# Fitting a nanobody to a helix-turn-helix regulator

A methionine, with its flexible, oily side chain, sits on a helix in the middle of this binding site, among polar and charged neighbours. The target is a helix-turn-helix transcriptional regulator from Sphingomonadales, and the binder is a nanobody. All structures and binding changes described here were computed, and none was checked by experiment.

Target sequence: MRNGTYAPATLTHREIEILAMIANGLSAKEAAQSIGIAPRTVERHVENVRMKMRARNRVHMVTCAVGQGMLTVEPAGHAIAIEQMQQELDFH

Starting nanobody: QVQLQESGGGLVQPGGSLRLSCAASGSISSLRSVGWYRQPPGKQREWVATIISDGRLRYADSVKGRFAISRDNAKNTVYLQMNDLKPEDTAVYYCNAIRRGALSWGQGTQVTVSS

In silico complex, binder last:
């Protein structure tokens, strides 16, 4: 039985930043250094993204994000996180 | 996508100085951060320094007090001033730029500190 269709969870701006860094091969520590927050805070954001993607682990999270159109993978393995209406949708 | 180009590398004696430049193809005011990394011969890439959009500066312990990162928004360039260079600082130095949703790397510039 289907519980109806859920709209994909919207990632926050911080979650988009972190997703992109992780998908491009930065460690959580490197991501933390790049945006000036604690590594534990990065890990919390990664866990939130994982939960929103309904992924079992970090590797699956990236795959799910590609499948949901939140990441685009370019040649040479570069990933770009796509902002899917995270900004003001006429309701600013 | 921001394009980055490093320059300023070269051969220098121990105790010497170099200034690296990371020139961006677009406005650096829109970037979340610009960082410097290095890859010593036969070793993994390691973080060196970062300048964050809010002005905070971050350094690896191995370079604190010797290296200084700065930016010039008018020139769309980030600098890494490297003083008191040591043979251990020999590496290819890369800059990267973080934007919301994207990450770009430069091509790298070689720094060699020879005795």
């Amino acid at each position: 039985m289907r519980n109806g269709t859920y709209a994909p969870a919207t990632l926050t701006h911080r979650e988009i930043e972190i997703l992109a860094m992780i998908a491009n091969g930065l460690s959580a520590k490197e991501a933390a250094q790049s945006i000036g927050i604690a590594p534990r805070t990065v890990e919390r954001h990664v866990e939130n993204v994982r939960m929103k993607m309904r992924a079992r682990n970090r590797v699956h999270m990236v795959t799910c994000a590609v499948g949901q159109g939140m990441l685009t993978v370019e040649p040479a393995g570069h990933a770009i996180a796509i902002e899917q209406m995270q900004q003001e949708l006429d309701f600013h | 996508q921001v394009q980055l180009q490093e320059s300023g590398g070269g051969l220098v004696q121990p105790g010497g100085s170099l200034r690296l430049s990371c020139a961006a193809s677009g406005s650096i005011s829109s970037l979340r951060s610009v960082g410097w990394y290095r890859q010593p011969p036969g070793k993994q890439r390691e973080w060196v320094a970062t300048i964050i959009s809010d002005g905070r500066l971050r350094y690896a312990d191995s370079v604190k007090g010797r290296f200084a990162i700065s930016r010039d928004n008018a020139k769309n360039t980030v600098y890494l001033q490297m003083n008191d260079l040591k043979p251990e600082d020999t590496a290819v130095y890369y800059c990267n730029a973080i934007r919301r949703g994207a990450l770009s790397w430069g091509q790298g510039t070689q720094v060699t500190v020879s005795s």

Residues are numbered sequentially along each chain, without an antibody numbering scheme. Mutations always refer to the binder.

## The CDR2 and CDR3 loops

The first design carried p.Arg58His in CDR2, and of the two, the starting nanobody was predicted to be by far the better binder. Arg58 had only grazed target Gln33 and Gly36, and the variant could not be placed reliably. Such light contacts did not explain so large a loss.

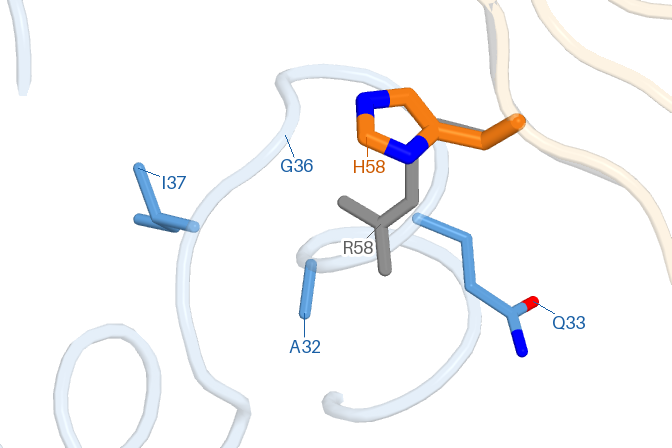
The p.Arg58His site near target Gln33 and Gly36, overlaid on the earlier pose, with the old side chain gray, the new one orange and target residues blue. Here and below, any dashes link polar atoms that lie close in one sampled model; the text goes by what most predictions agree on, which may be fewer bonds.

The p.Leu103Lys mutation in CDR3 sharply reduced predicted affinity. Leu103 had rested against target Met21, Asn24 and Leu26, whereas lysine gave no dependable pose. A charged tip probably suited this largely nonpolar patch poorly.

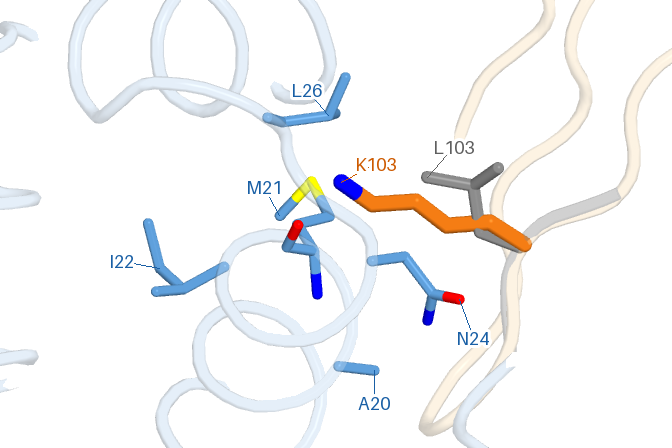
The p.Leu103Lys site, overlaid on the earlier pose, with target Met21, Asn24 and Leu26.

In the p.Arg100Gly design, modelled recognition of the target was essentially intact. Arg100 had hydrogen-bonded to target His13, packed against Glu17 and formed a salt bridge with Glu83; glycine merely brushed Ala20. The binder shifted, and its Arg45 lost a salt bridge to target Glu30. The new placement may have compensated, but without a gain the mutation was dropped.

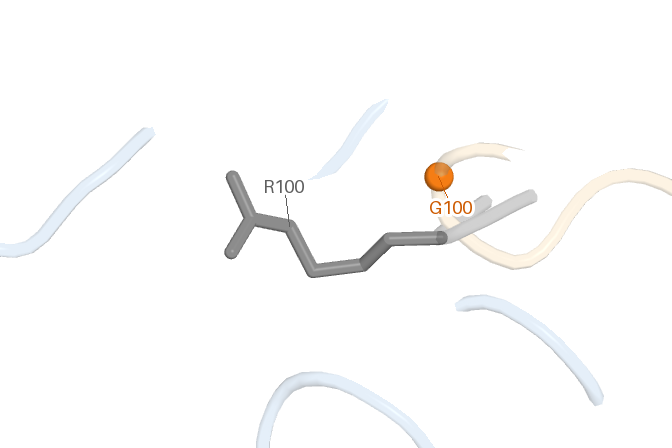
The p.Arg100Gly site, with the old binder overlaid on the new pose and no target residue near enough to draw.

Given p.Gly101Arg and p.Ala102Leu together, the nanobody was expected to bind much worse. Gly101 had made a backbone-to-backbone hydrogen bond with target Ala81, while Ala102 had skimmed Ala20. No convincing complex emerged. The added bulk may have crowded the loop, though neither mutation could be blamed individually.

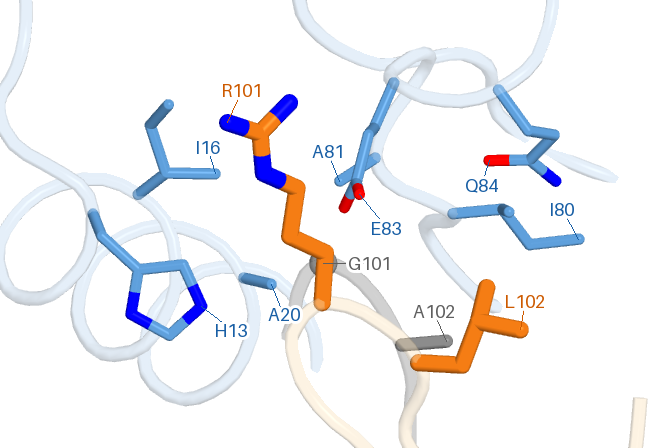
The p.Gly101Arg and p.Ala102Leu sites with target His13, Ala20 and Ala81.

## Beside target Ile35 and Gly36

Predicted affinity after p.Ile52Leu and p.Arg56Gln stood far below that of the starting nanobody, still the best design so far. Ile52 had packed against target Ile35, and Arg56 had hydrogen-bonded to the Gly36 backbone. The variant's placement was uncertain, and either the reshaped hydrophobic side chain or the shorter donor could have been responsible.

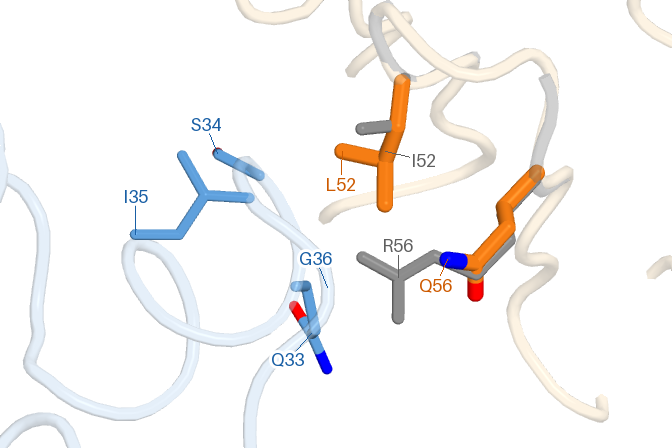
The p.Ile52Leu and p.Arg56Gln sites, overlaid on the earlier pose, with target Ile35 and Gly36.

Between the best design so far and the p.Ile52Gln variant, the better predicted binder was the variant. Glutamine kept the packing against target Ile35 and added a hydrogen bond to its backbone, which isoleucine's side chain cannot make. Elsewhere, binder Gln1 reached target His78, and binder Arg58 bonded to the Gln33 backbone. Combining packing with a polar tip plausibly helped, and Gln52 was carried forward.

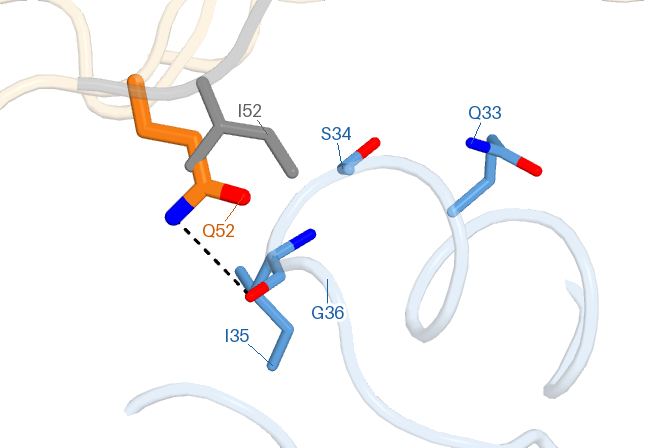
The p.Ile52Gln site with target Ser34, Ile35 and Gly36.

## CDR3 and its supporting contacts

The p.Leu103Asn mutation greatly lowered computed affinity. In the Gln52 design, Leu103 leaned on target Leu26; with asparagine, the binder found no reliable position. Although similar in size, a polar amide probably could not replace that hydrophobic contact.

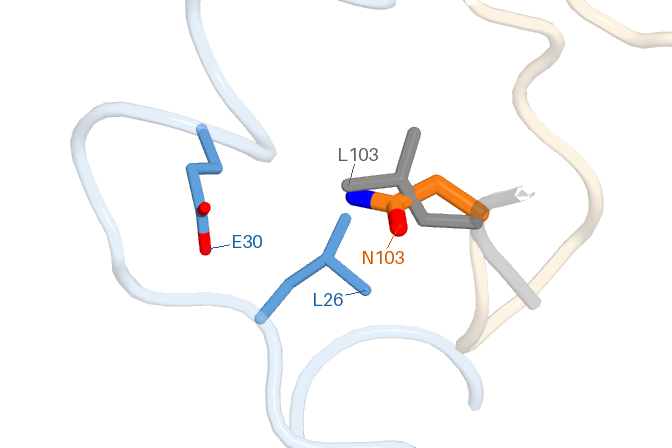
The p.Leu103Asn site, overlaid on the earlier pose, with target Leu26 and Glu30.

With p.Leu103Phe, predicted recognition was much poorer. The leucine contact with target Leu26 again gave way to an unresolved pose. Since phenylalanine is also hydrophobic, the position seemed to select for shape too, disfavoring a broad, rigid ring.

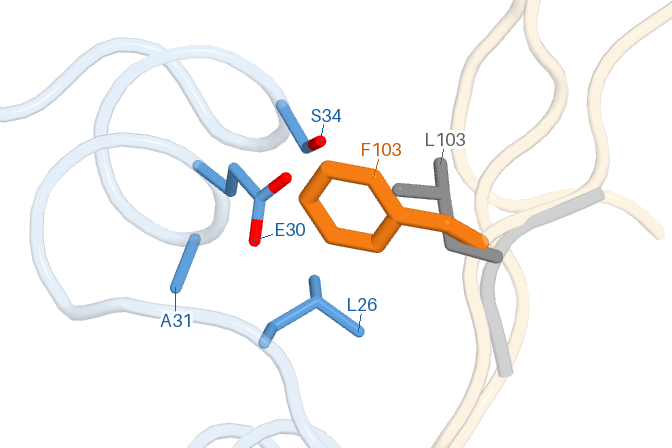
The p.Leu103Phe site, overlaid on the earlier pose, with target Leu26, Glu30 and Ser34.

A binder given p.Arg58Glu and p.Ala102Ile was expected to bind better. Position 58 gave up its hydrogen bond to the target Gln33 backbone and only grazed Gly36. Ile102 kept alanine's contact with target Asn24 and extended to His78. Binder Ile98 also gained packing against target Met21, and the Gly101 backbone bonded to Asn24. Fuller CDR3 packing was a plausible cause, but the mutations were never separated. Both entered the best design so far.

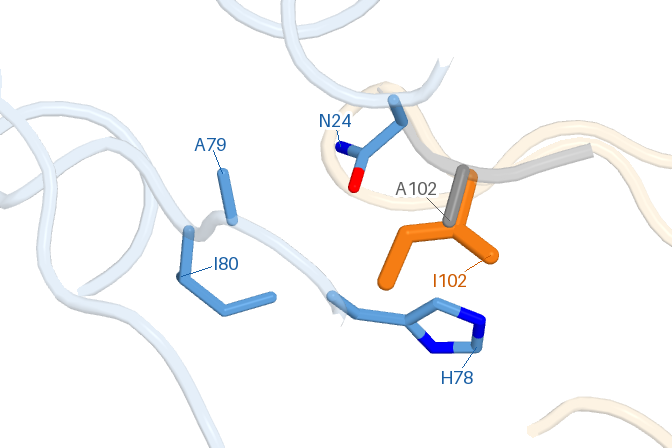
The p.Ala102Ile site with target Asn24, His78 and Ile80.

Modelled affinity after p.Arg100Gly, tried on this new background, stood far below that of the best design so far. Arg100 now lay against target Ile80 and formed a salt bridge with Glu88, and glycine left no trustworthy pose. The same mutation had earlier been neutral, so the arginine's value apparently depended on how the loop was seated.

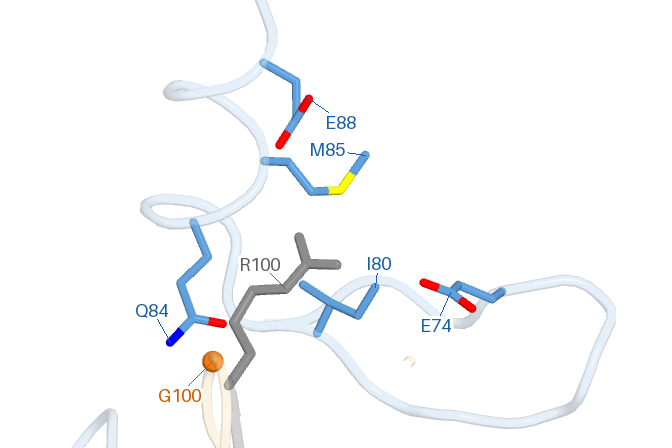
The p.Arg100Gly site with target Ile80, Gln84 and Glu88.

Comparing p.Ile102Met with the best design so far, the prediction favored the existing design. Methionine retained the contact with target His78 but lost Asn24, and binder Arg100 came away from target Ile80. Isoleucine's compact, branched shape may have braced the loop better than a flexible chain.

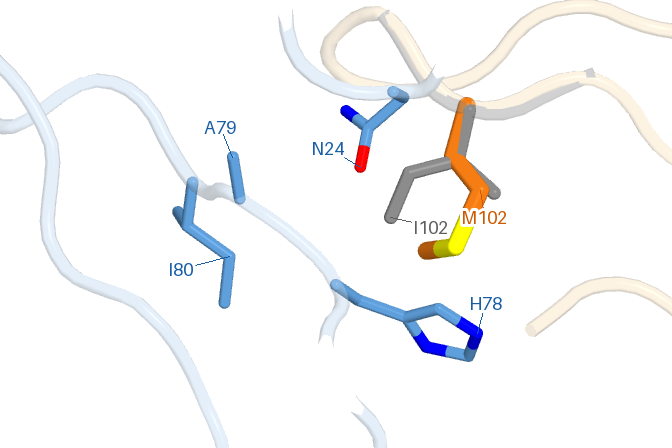
The p.Ile102Met site with target Asn24, His78 and Ile80.

Together, p.Ile102Trp and p.Leu103Ala cut predicted affinity steeply. The original pair had covered target Asn24, His78 and Leu26, while the variant had no clear placement. Tryptophan may have been too large, alanine too small, or both.

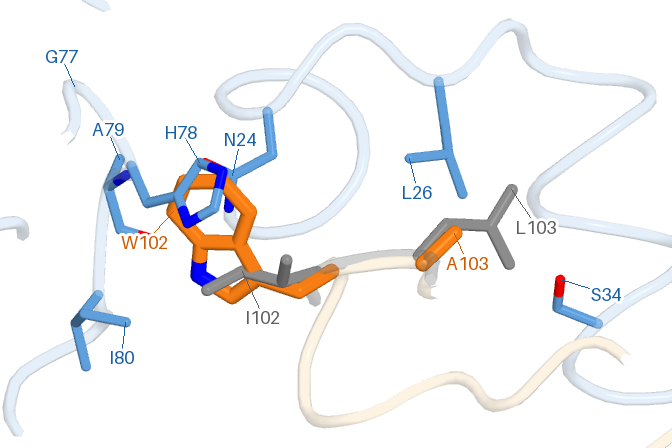
The p.Ile102Trp and p.Leu103Ala sites, overlaid on the earlier pose, with target Asn24, Leu26 and His78.

In the design with p.Thr50Asp and p.Leu103Pro, computed recognition was far poorer. Thr50, in CDR2, had lightly touched target Gln33 and Ser34, and Leu103 had packed against Leu26. The model settled on no credible complex. Proline could have distorted CDR3, or aspartate could have placed an unpartnered charge at the interface.

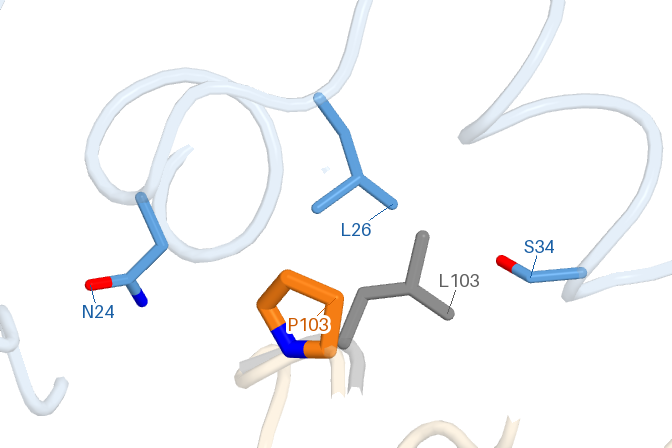
The p.Leu103Pro site with target Asn24, Leu26 and Ser34.

## Around target Glu17, Met21 and Leu26

With p.Arg32Lys in CDR1 and p.Gln52Phe in CDR2, the nanobody was expected to bind much worse. Lysine preserved the salt bridge to target Glu17, the Ile35 contact and the like-charge approach to Arg14, but lost arginine's packing against Glu17. Phenylalanine lay against target Ile35 and Gly36 but could not make Gln52's hydrogen bond, which by then went to the Ser34 backbone. Either loss may have mattered.

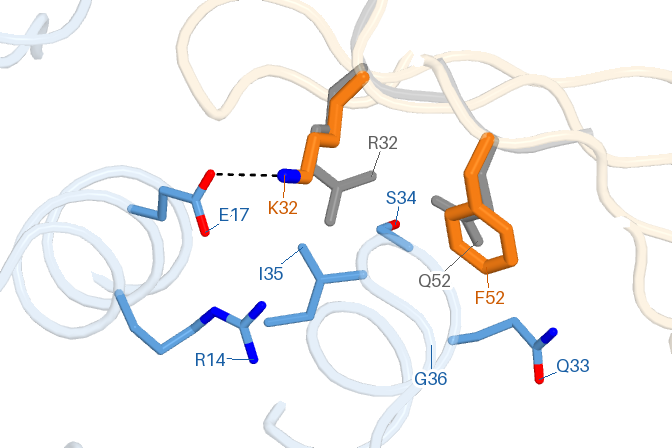
The p.Arg32Lys and p.Gln52Phe sites with target Arg14, Glu17, Ser34 and Ile35.

Predicted affinity after p.Ile98Leu in CDR3 stood above that of the best design so far. Both isomers packed against target Met21 and Ser34. Binder Leu103 gained contact with target Glu30, while framework Tyr37 lost its packing on target Gln33. Moving the branch point perhaps let the loop settle more snugly, though the contacts alone did not show why. Leu98 was kept.

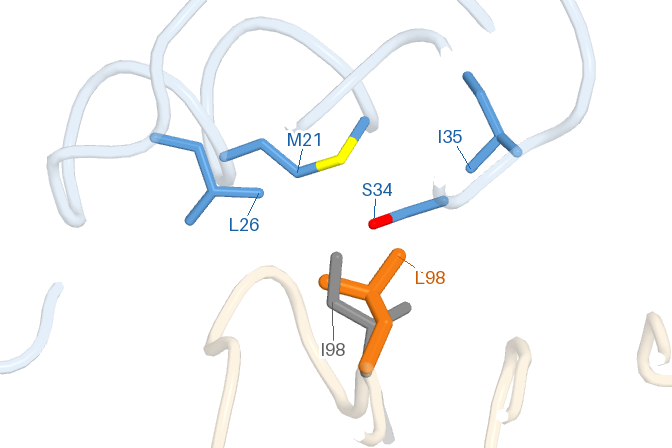
The p.Ile98Leu site with target Met21, Leu26 and Ser34.

Of the best design so far and the p.Leu103Arg variant, the former was by far the better predicted binder. Leu103 had packed against target Leu26 and Glu30, and arginine produced no reliable pose. The nearby glutamate was apparently not enough to make a long, charged side chain acceptable.

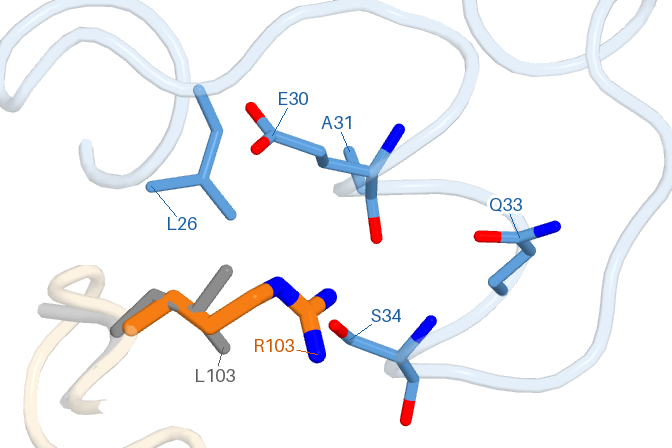
The p.Leu103Arg site, overlaid on the earlier pose, with target Leu26 and Glu30.

## What the target wants

The best design overall combined p.Ile52Gln, p.Arg58Glu, p.Ile98Leu and p.Ala102Ile. It was predicted to bind far better than the starting nanobody, with a confidently modelled interface.

Final nanobody: QVQLQESGGGLVQPGGSLRLSCAASGSISSLRSVGWYRQPPGKQREWVATIQSDGRLEYADSVKGRFAISRDNAKNTVYLQMNDLKPEDTAVYYCNALRRGILSWGQGTQVTVSS

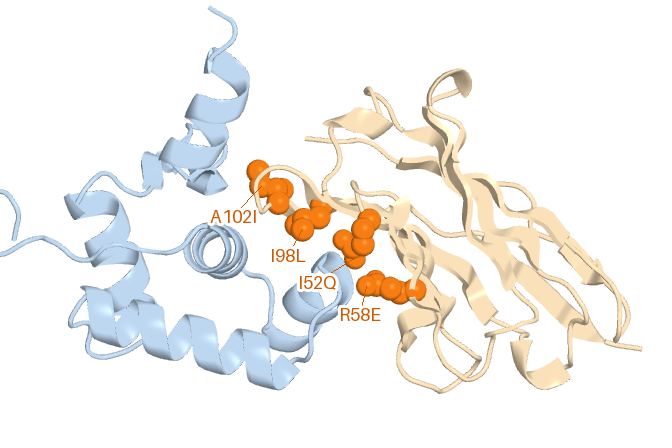
The final complex, with the target pale blue, the binder pale orange and side chains that differ from the start as orange spheres.

The predictions favored branched, aliphatic side chains in CDR3: Leu98 against target Met21 and Ser34, Ile102 against Asn24 and His78, and Leu103 against Leu26 and Glu30. Alongside them, the binder's Gly101 backbone bonded to target Asn24, Arg100 packed against Ile80 and Glu88, and Arg99 supplied the final salt bridge to Glu88.

Around target Ser34 and Ile35, they favored packing combined with hydrogen bonds to the backbone, as provided by Gln52 and supported by binder Ser33. Binder Arg32 paired with target Glu17, while framework Trp47 and Gln1 met target Gln33 and His78. Glu58 was retained, but its own contribution remained unknown.

The predictions argued most consistently against replacing Leu103, whether with a charged, polar or aromatic residue. They also disfavored histidine at 58, methionine at 102, and removing the Arg100 side chain once it lay against target Ile80 and Glu88.